# Reshaping a nanobody against a DNA ligase BRCT domain

The starting design is a nanobody that sits against the BRCT domain of *Gluconobacter oxydans* DNA ligase, using framework residues alongside CDR2 and CDR3.

Target: PSEGHLSGKVIVFTGTLTTMSRPEAKAIAERLGAQVTDSVSKKTSLVVLGEKAGSKAKKAAELGIETVDESGWRVLAGL

Starting nanobody: DVQLVESGGGLVQPGGSLRLSCAASESSFSGDDLAWYRQGPGEQRELVAVILADGKPLYADSVKGRFTISRDNAKNMVYLLMSNLRPEDTAVYYCNRLFRGPWGQGTQVTVSS

Structure prediction before any mutation:
């Protein structure tokens, strides 16, 4: 069953993750109730910053969107 | 938005313990997922522990077995009990509702022999 604690959250992954692939991270996020999108917007709840995150990190800062690194993503995922 | 105030930091020797506290000034934590973060010198802020609204804790690998997050909804408090502290735990510690800004001033924890 879904744990659901990310229900209602919109997450963007950017950059390269070292402990999992982007598709794996997306699948985990969706299992926990999140919507995963490719673009940062005002509706975005969280941006997960992998290596070489680039322009999406800047957009998150401009819009005041919370960011975490891959370690923080693993905490949220329960891993 | 509600101001959260962190306290309980200090200077402690390796192997020591501290209990951090976080209080909301004007509203209830009830129903919120709560988190502790930390930021070391020259580092980005990292997520350390989460306590979900239902009481389920989640921890970063670097602190599992040493840190315990807890909440007391009646007192509108969240706590971080830190045990077996190491020099690499030195940081400013912040509490917040998960996925919410803005940030408070934090509380400094320094682990030094």
């Amino acid at each position: 069953p879904s744990e659901g604690h990310l229900s209602g959250k919109v997450i963007v992954f950017t950059g390269t993750l070292t402990t999992m692939s982007r598709p794996e991270a997306k699948a985990i996020a969706e299992r926990l109730g999140a919507q995963v999108t490719d673009s940062v917007s005002k509706k975005t709840s969280l941006v997960v910053l992998g290596e070489k995150a680039g322009s999406k990190a800047k957009k998150a800062a401009e819009l005041g969107i919370e960011t975490v690194d891959e370690s923080g993503w693993r905490v949220l995922a329960g891993l | 938005d509600v101001q959260l105030v962190e306290s309980g930091g200090g200077l402690v020797q390796p192997g020591g313990s501290l209990r951090l506290s976080c209080a909301a000034s004007e509203s209830s934590f009830s129903g919120d997922d709560l988190a502790w973060y930390r930021q070391g010198p020259g580092e980005q802020r990292e997520l350390v522990a989460v306590i979900l609204a239902d009481g389920k804790p989640l921890y970063a690998d670097s602190v599992k077995g040493r840190f315990t997050i807890s909440r007391d909804n009646a007192k509108n408090m969240v706590y971080l009990l830190m045990s077996n502290l190491r020099p690499e735990d030195t940081a400013v510690y912040y509490c917040n509702r998960l996925f919410r800004g803005p940030w408070g001033q934090g509380t400094q924890v320094t682990v030094s022999s």

Every structure and effect described here comes from computational prediction, not measurement. Numbering runs sequentially along each chain, without an antibody scheme, and residues belong to the binder unless marked as the target's.

Framework L47 lies on the target's helical G72, V75 and L76, with L58 against target V75 and L98 against target L76. L52 meets target H5. F99 nestles among target L6, K9, L46 and L76, and its backbone hydrogen-bonds to target E66, as does Y37. D61 forms a salt bridge with target R74, while K64 hydrogen-bonds to the backbone of target L79.

## D32→Y, K56→R and G101→V

D32, K56 and G101, one in each CDR, make no lasting contact with the target. Changing all three is predicted to be helpful, and this mutant becomes the reference, the best design so far and the parent of the next mutants.

R56 rests on target S2 and hydrogen-bonds to it, V101 and Y37 pack against target E66, and Y32 stays clear. The added contacts plausibly explain the gain, though their shares cannot be separated.

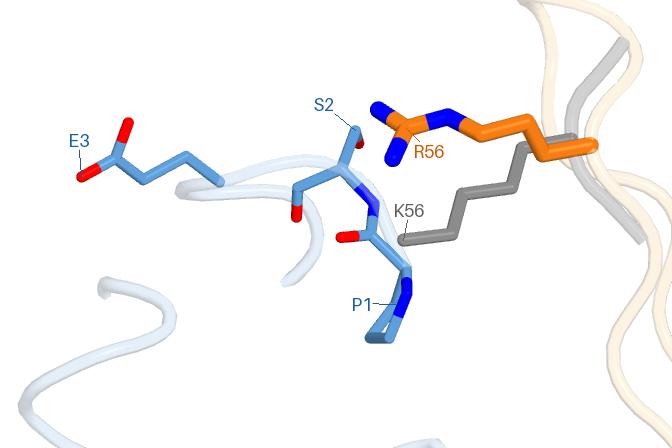
K56→R beside target P1, S2 and E3, with the old side chain gray, the new one orange and target residues blue. Each close-up shows one of several predicted models, with close polar atoms joined by dashes; the text follows the consensus of the predictions, so the two can differ.

## L58→F, Y59→W and L98→K

In the reference, L58 covers target V75 and L76, Y59 grazes target V75, and L98 touches target L76. The combination is predicted to be harmful and is dropped.

F58 meets target H5, V75 and G78, W59 and K98 keep their predecessors' partners, and K64 loses its hydrogen bond. An oversized ring or a charge beside a hydrophobic patch could be responsible.

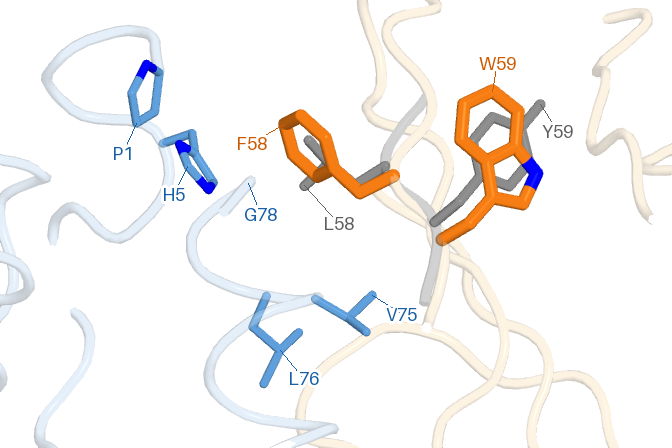
L58→F and Y59→W with target H5, V75, L76 and G78.

## G31→N and R100→S

G31 in CDR1 is off the interface, while R100 in CDR3 hydrogen-bonds through its backbone to target E66. These changes are predicted to be harmless but bring no gain, so the reference stands.

N31 finds no partner and S100 keeps the bond, which presumably does not need the arginine side chain.

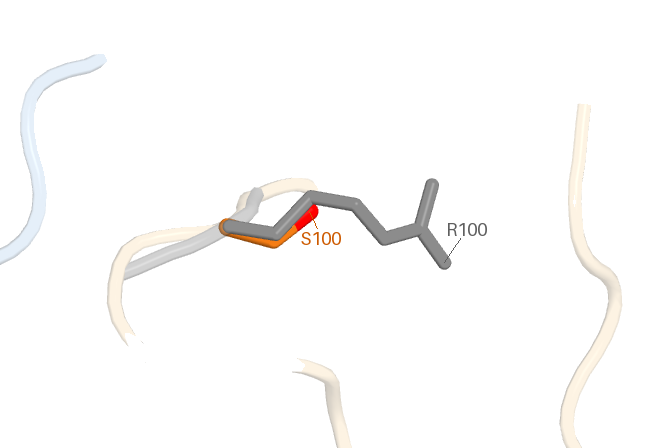
R100→S, with no target residue near enough to draw.

## R56→D and L58→G

R56 engages target S2, and L58 leans on target V75 and L76. Replacing both is predicted to be very harmful, and neither change is kept.

The mutant cannot be placed reliably on the target. Glycine removes a hydrophobic side chain and aspartate reverses a charge, and either might undermine CDR2's hold.

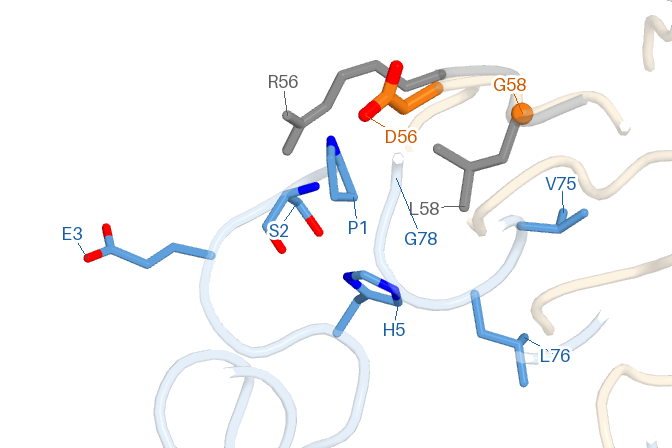
L58→G and R56→D laid onto the earlier design's pose, near target S2, E3, V75 and L76.

## P57→T and V101→G

P57 in CDR2 has no regular partner, whereas V101 lies against target E66. The predicted effect is harmful, leaving the reference in place.

Neither new residue engages the target, and target E66 also loses Y37's packing and F99's backbone bond. Valine may brace this corner, although losing the proline could matter too.

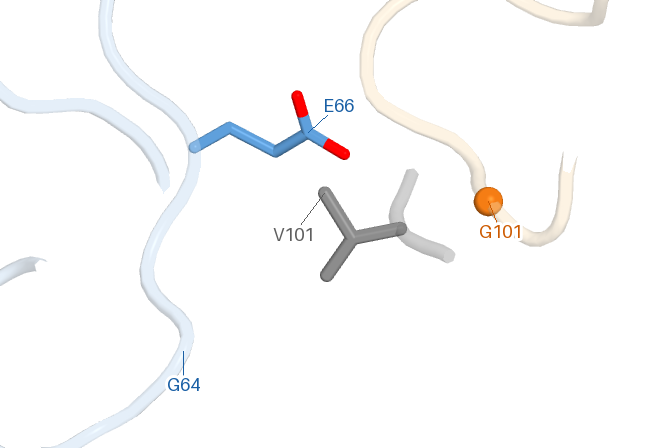
V101→G beside target G64 and E66.

## D54→F, Y59→R and L98→W

D54 is free of the target, Y59 brushes target V75, and L98 rests on target L76. This set is predicted to be severely harmful and is discarded.

No trustworthy pose emerges. Tryptophan may be too bulky for the leucine's place, but the two CDR2 changes are also suspects.

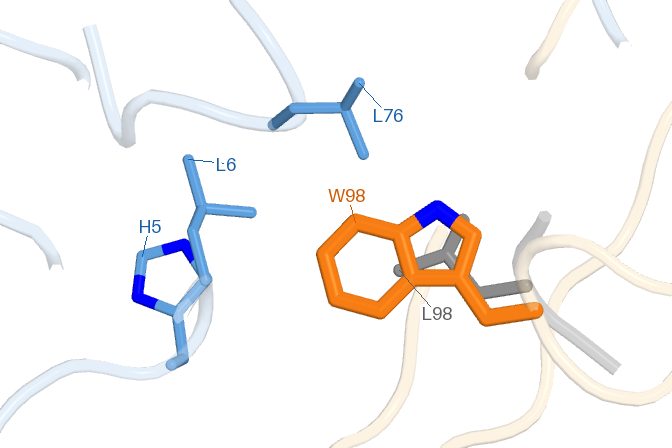
L98→W with target H5, L6 and L76.

## L52→Y and R100→H

L52 sits against target H5, and R100's backbone bonds to target E66. Together the changes are predicted to be very harmful, so both are abandoned.

The binding arrangement becomes uncertain. Since position 100 tolerates serine, crowding by the tyrosine seems the likelier cause, without clearing the histidine.

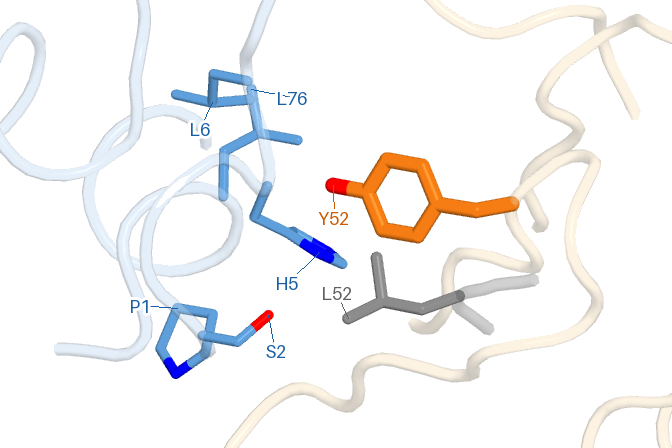
L52→Y among target S2, H5, L6 and L76.

## R100→S and V101→I

Both original residues contact target E66, R100 by its backbone and V101 by packing. The swaps are predicted to be harmless, and with no advantage they are not adopted.

S100 and I101 preserve those contacts, although packing lapses between Y37 and target E66 and between L58 and target V75. Isoleucine probably stands in for valine because both are branched and nonpolar.

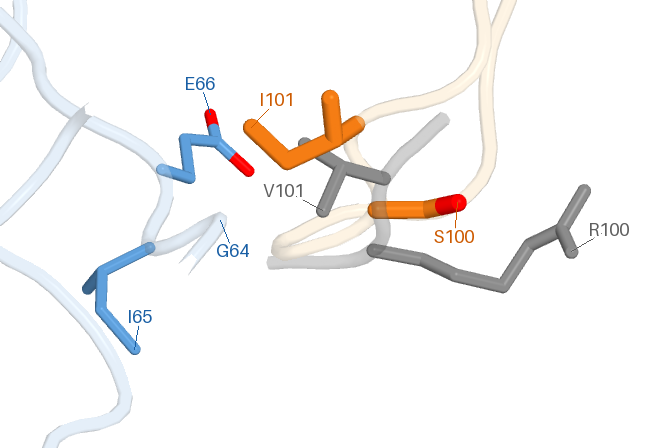
V101→I and R100→S with target G64, I65 and E66.

## L52→Y and V101→Q

Here the changes replace the leucine on target H5 and the valine on target E66. The prediction is strongly harmful, and the reference holds.

There is no dependable pose to inspect. Both mutants carrying Y52 behave this way, which casts suspicion on the large ring, though neither tests it alone.

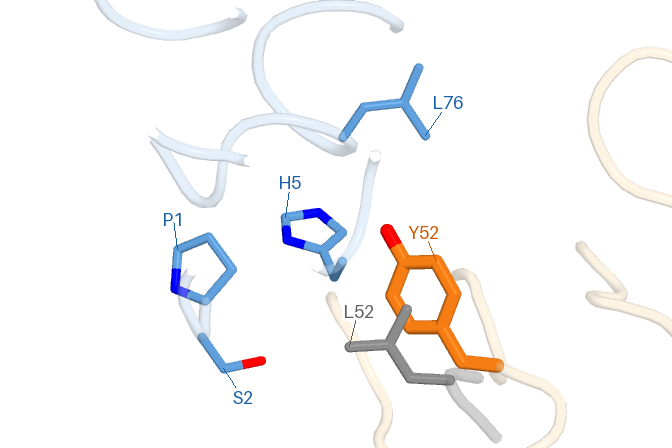
L52→Y near target P1, S2, H5 and L76.

## A53→V

A53 follows L52 in CDR2 but has no steady contact of its own. Enlarging it is predicted to be harmful, so the reference keeps alanine.

V53 is also out of contact, yet F99's backbone bond and V101's packing on target E66 disappear. The effect looks indirect, perhaps a small change in how the nanobody sits.

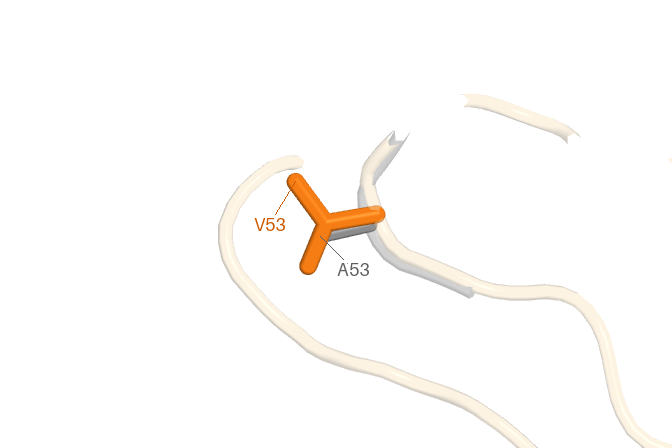
A53→V, with no target residue within drawing range.

## V50→W

V50 in CDR2 only skims target V75 and L76. Tryptophan here is predicted to be highly harmful and is rejected.

The complex no longer has a well-defined arrangement. Light contact need not mean spare room, and the indole probably cannot fit against the helix.

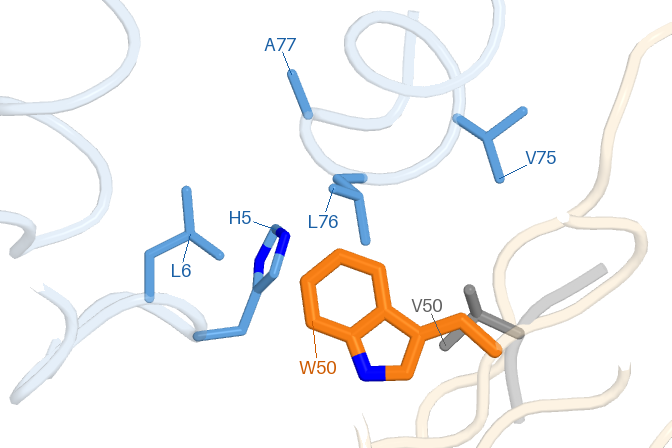
V50→W facing target H5, L6, V75 and L76.

## D54→L and L58→N

D54 lies outside the interface, while L58 covers target V75 and L76. This pair is predicted to be very harmful and goes no further.

No convincing pose is found. Polar asparagine would be a poor match for those two aliphatic side chains, although a cost from L54 cannot be excluded.

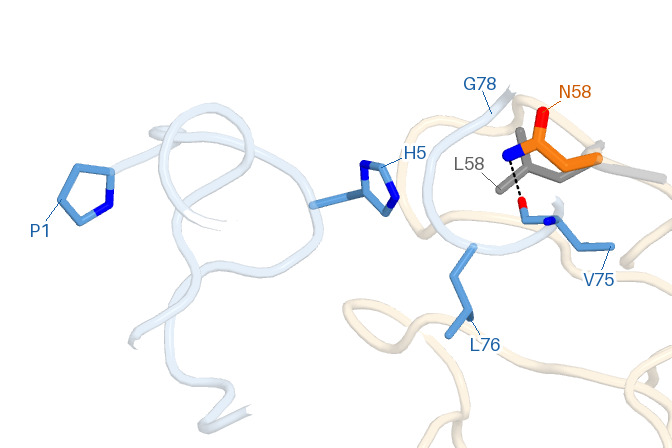
L58→N with target H5, V75, L76 and G78.

## D33→Y and L52→V

D33 in CDR1 just reaches target H5, on which L52 packs. Changing them is predicted to be markedly harmful, and the reference is retained.

Y33, V52 and L58 all press on target H5, Y33 bonds to its backbone, and R56 gains a hydrogen bond to the same histidine. Meanwhile F99 leaves target L76 and V101 leaves target E66. Contacts gathered at one edge apparently come at CDR3's expense.

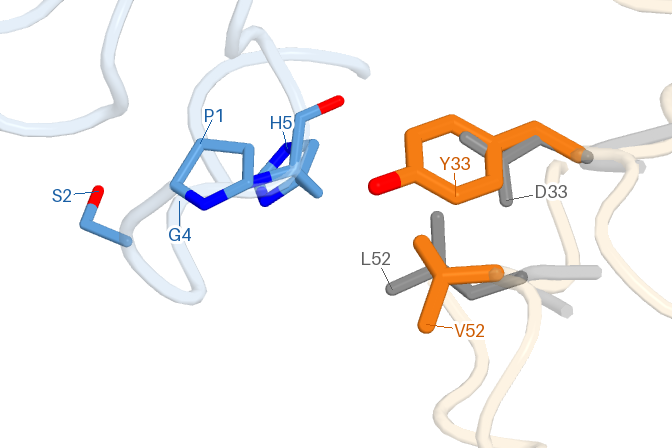
D33→Y and L52→V beside target S2, G4 and H5.

## S30→R, L34→W and R100→S

S30 and L34 in CDR1 have no stable target partners, and R100 has its backbone bond to target E66. The mutant is predicted to be harmless, roughly level with the reference, which it does not replace.

R30 and W34 remain off the interface. S100 now only grazes target E66, while F99 adds target S45, so small gains and losses may cancel.

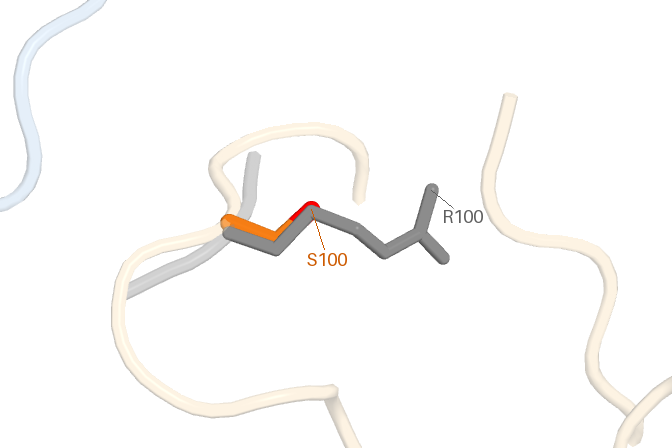
R100→S, with no target residue close enough to appear.

## A53→V and F99→Y

A53 makes no lasting contact, whereas F99 lies among target L6, K9, L46 and L76. This pairing is predicted to be helpful, and both changes enter the new reference.

V53 stays clear of the target. Y99 keeps the backbone bond to target E66 and packs against target K9, S45 and L46, giving up the other two leucines. Because A53→V alone is predicted to be harmful, the tyrosine likely supplies the gain, at least alongside V53. Its hydroxyl may suit the more polar surroundings of lysine and serine.

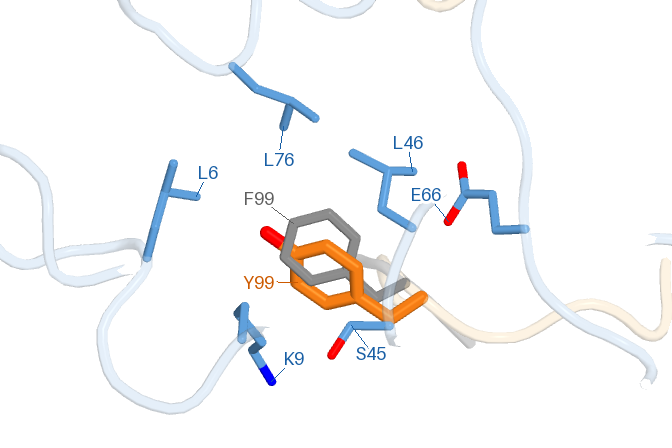
F99→Y among target L6, K9, S45, L46, E66 and L76.

## L52→N, L58→F and V101→Q

In this reference, L52 touches target H5, L58 covers target V75 and L76, and V101 spans target G64, I65 and E66. The triple change is predicted to be very harmful and is set aside.

The nanobody shifts. N52 scarcely reaches target H5, F58 moves to target G4 and H5, and Q101 disengages. Y37 trades target E66 for V75, L47 trades target G72 for H5, and D33 forms a salt bridge with target K9. Losing three aliphatic side chains probably lets the whole face slip.

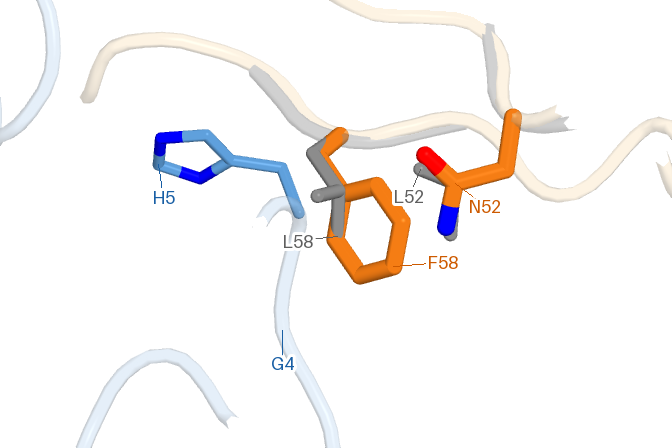
L58→F and L52→N near target G4 and H5, with the old binder laid onto the new pose.

## L34→W

L34 in CDR1 has no persistent contact with the target. On its own, tryptophan is predicted to be helpful, and it is carried forward.

W34 makes no steady contact either, so the contacts do not explain the gain. It may support the neighboring loops, but any benefit seems to depend on context, since the earlier mutant containing it shows none.

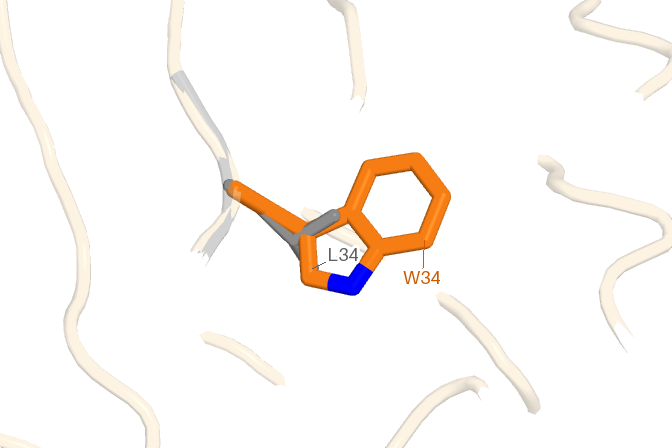
L34→W, with no target residue near enough to show.

## The design with D32→Y, L34→W, A53→V, K56→R, F99→Y and G101→V

The best design carries these six changes, which together are predicted to be very helpful relative to the start, and its modelled interface is well defined.

Final nanobody: DVQLVESGGGLVQPGGSLRLSCAASESSFSGYDWAWYRQGPGEQRELVAVILVDGRPLYADSVKGRFTISRDNAKNMVYLLMSNLRPEDTAVYYCNRLYRVPWGQGTQVTVSS

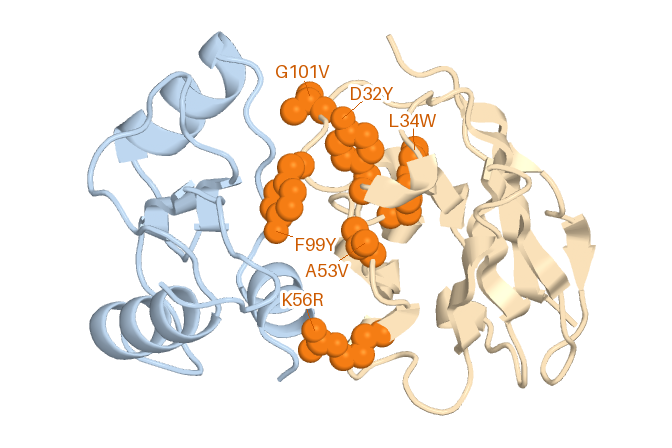
The final complex, with the target pale blue, the binder pale orange and side chains that differ from the start as orange spheres.

The predictions favor a binder that covers the target's helical G72, V75 and L76 with medium-sized aliphatic side chains, here L47, L58 and L98, and sets L52 against target H5. Around target E66 they favor hydrogen bonds from Y37 and the backbone of position 99, plus a branched nonpolar residue at 101. Position 99 does best here with tyrosine against target K9, S45 and L46, while position 100 accepts arginine or serine. Away from the interface, W34 is favored in the final background.

They argue against tryptophan at 50 and, less certainly because the changes come in groups, against aromatic, polar or smaller replacements at 52 and 58, charge or bulk at 98, and glycine or glutamine at 101. Extra contacts around target H5 are not favored when they cost the hold on target L76 and E66.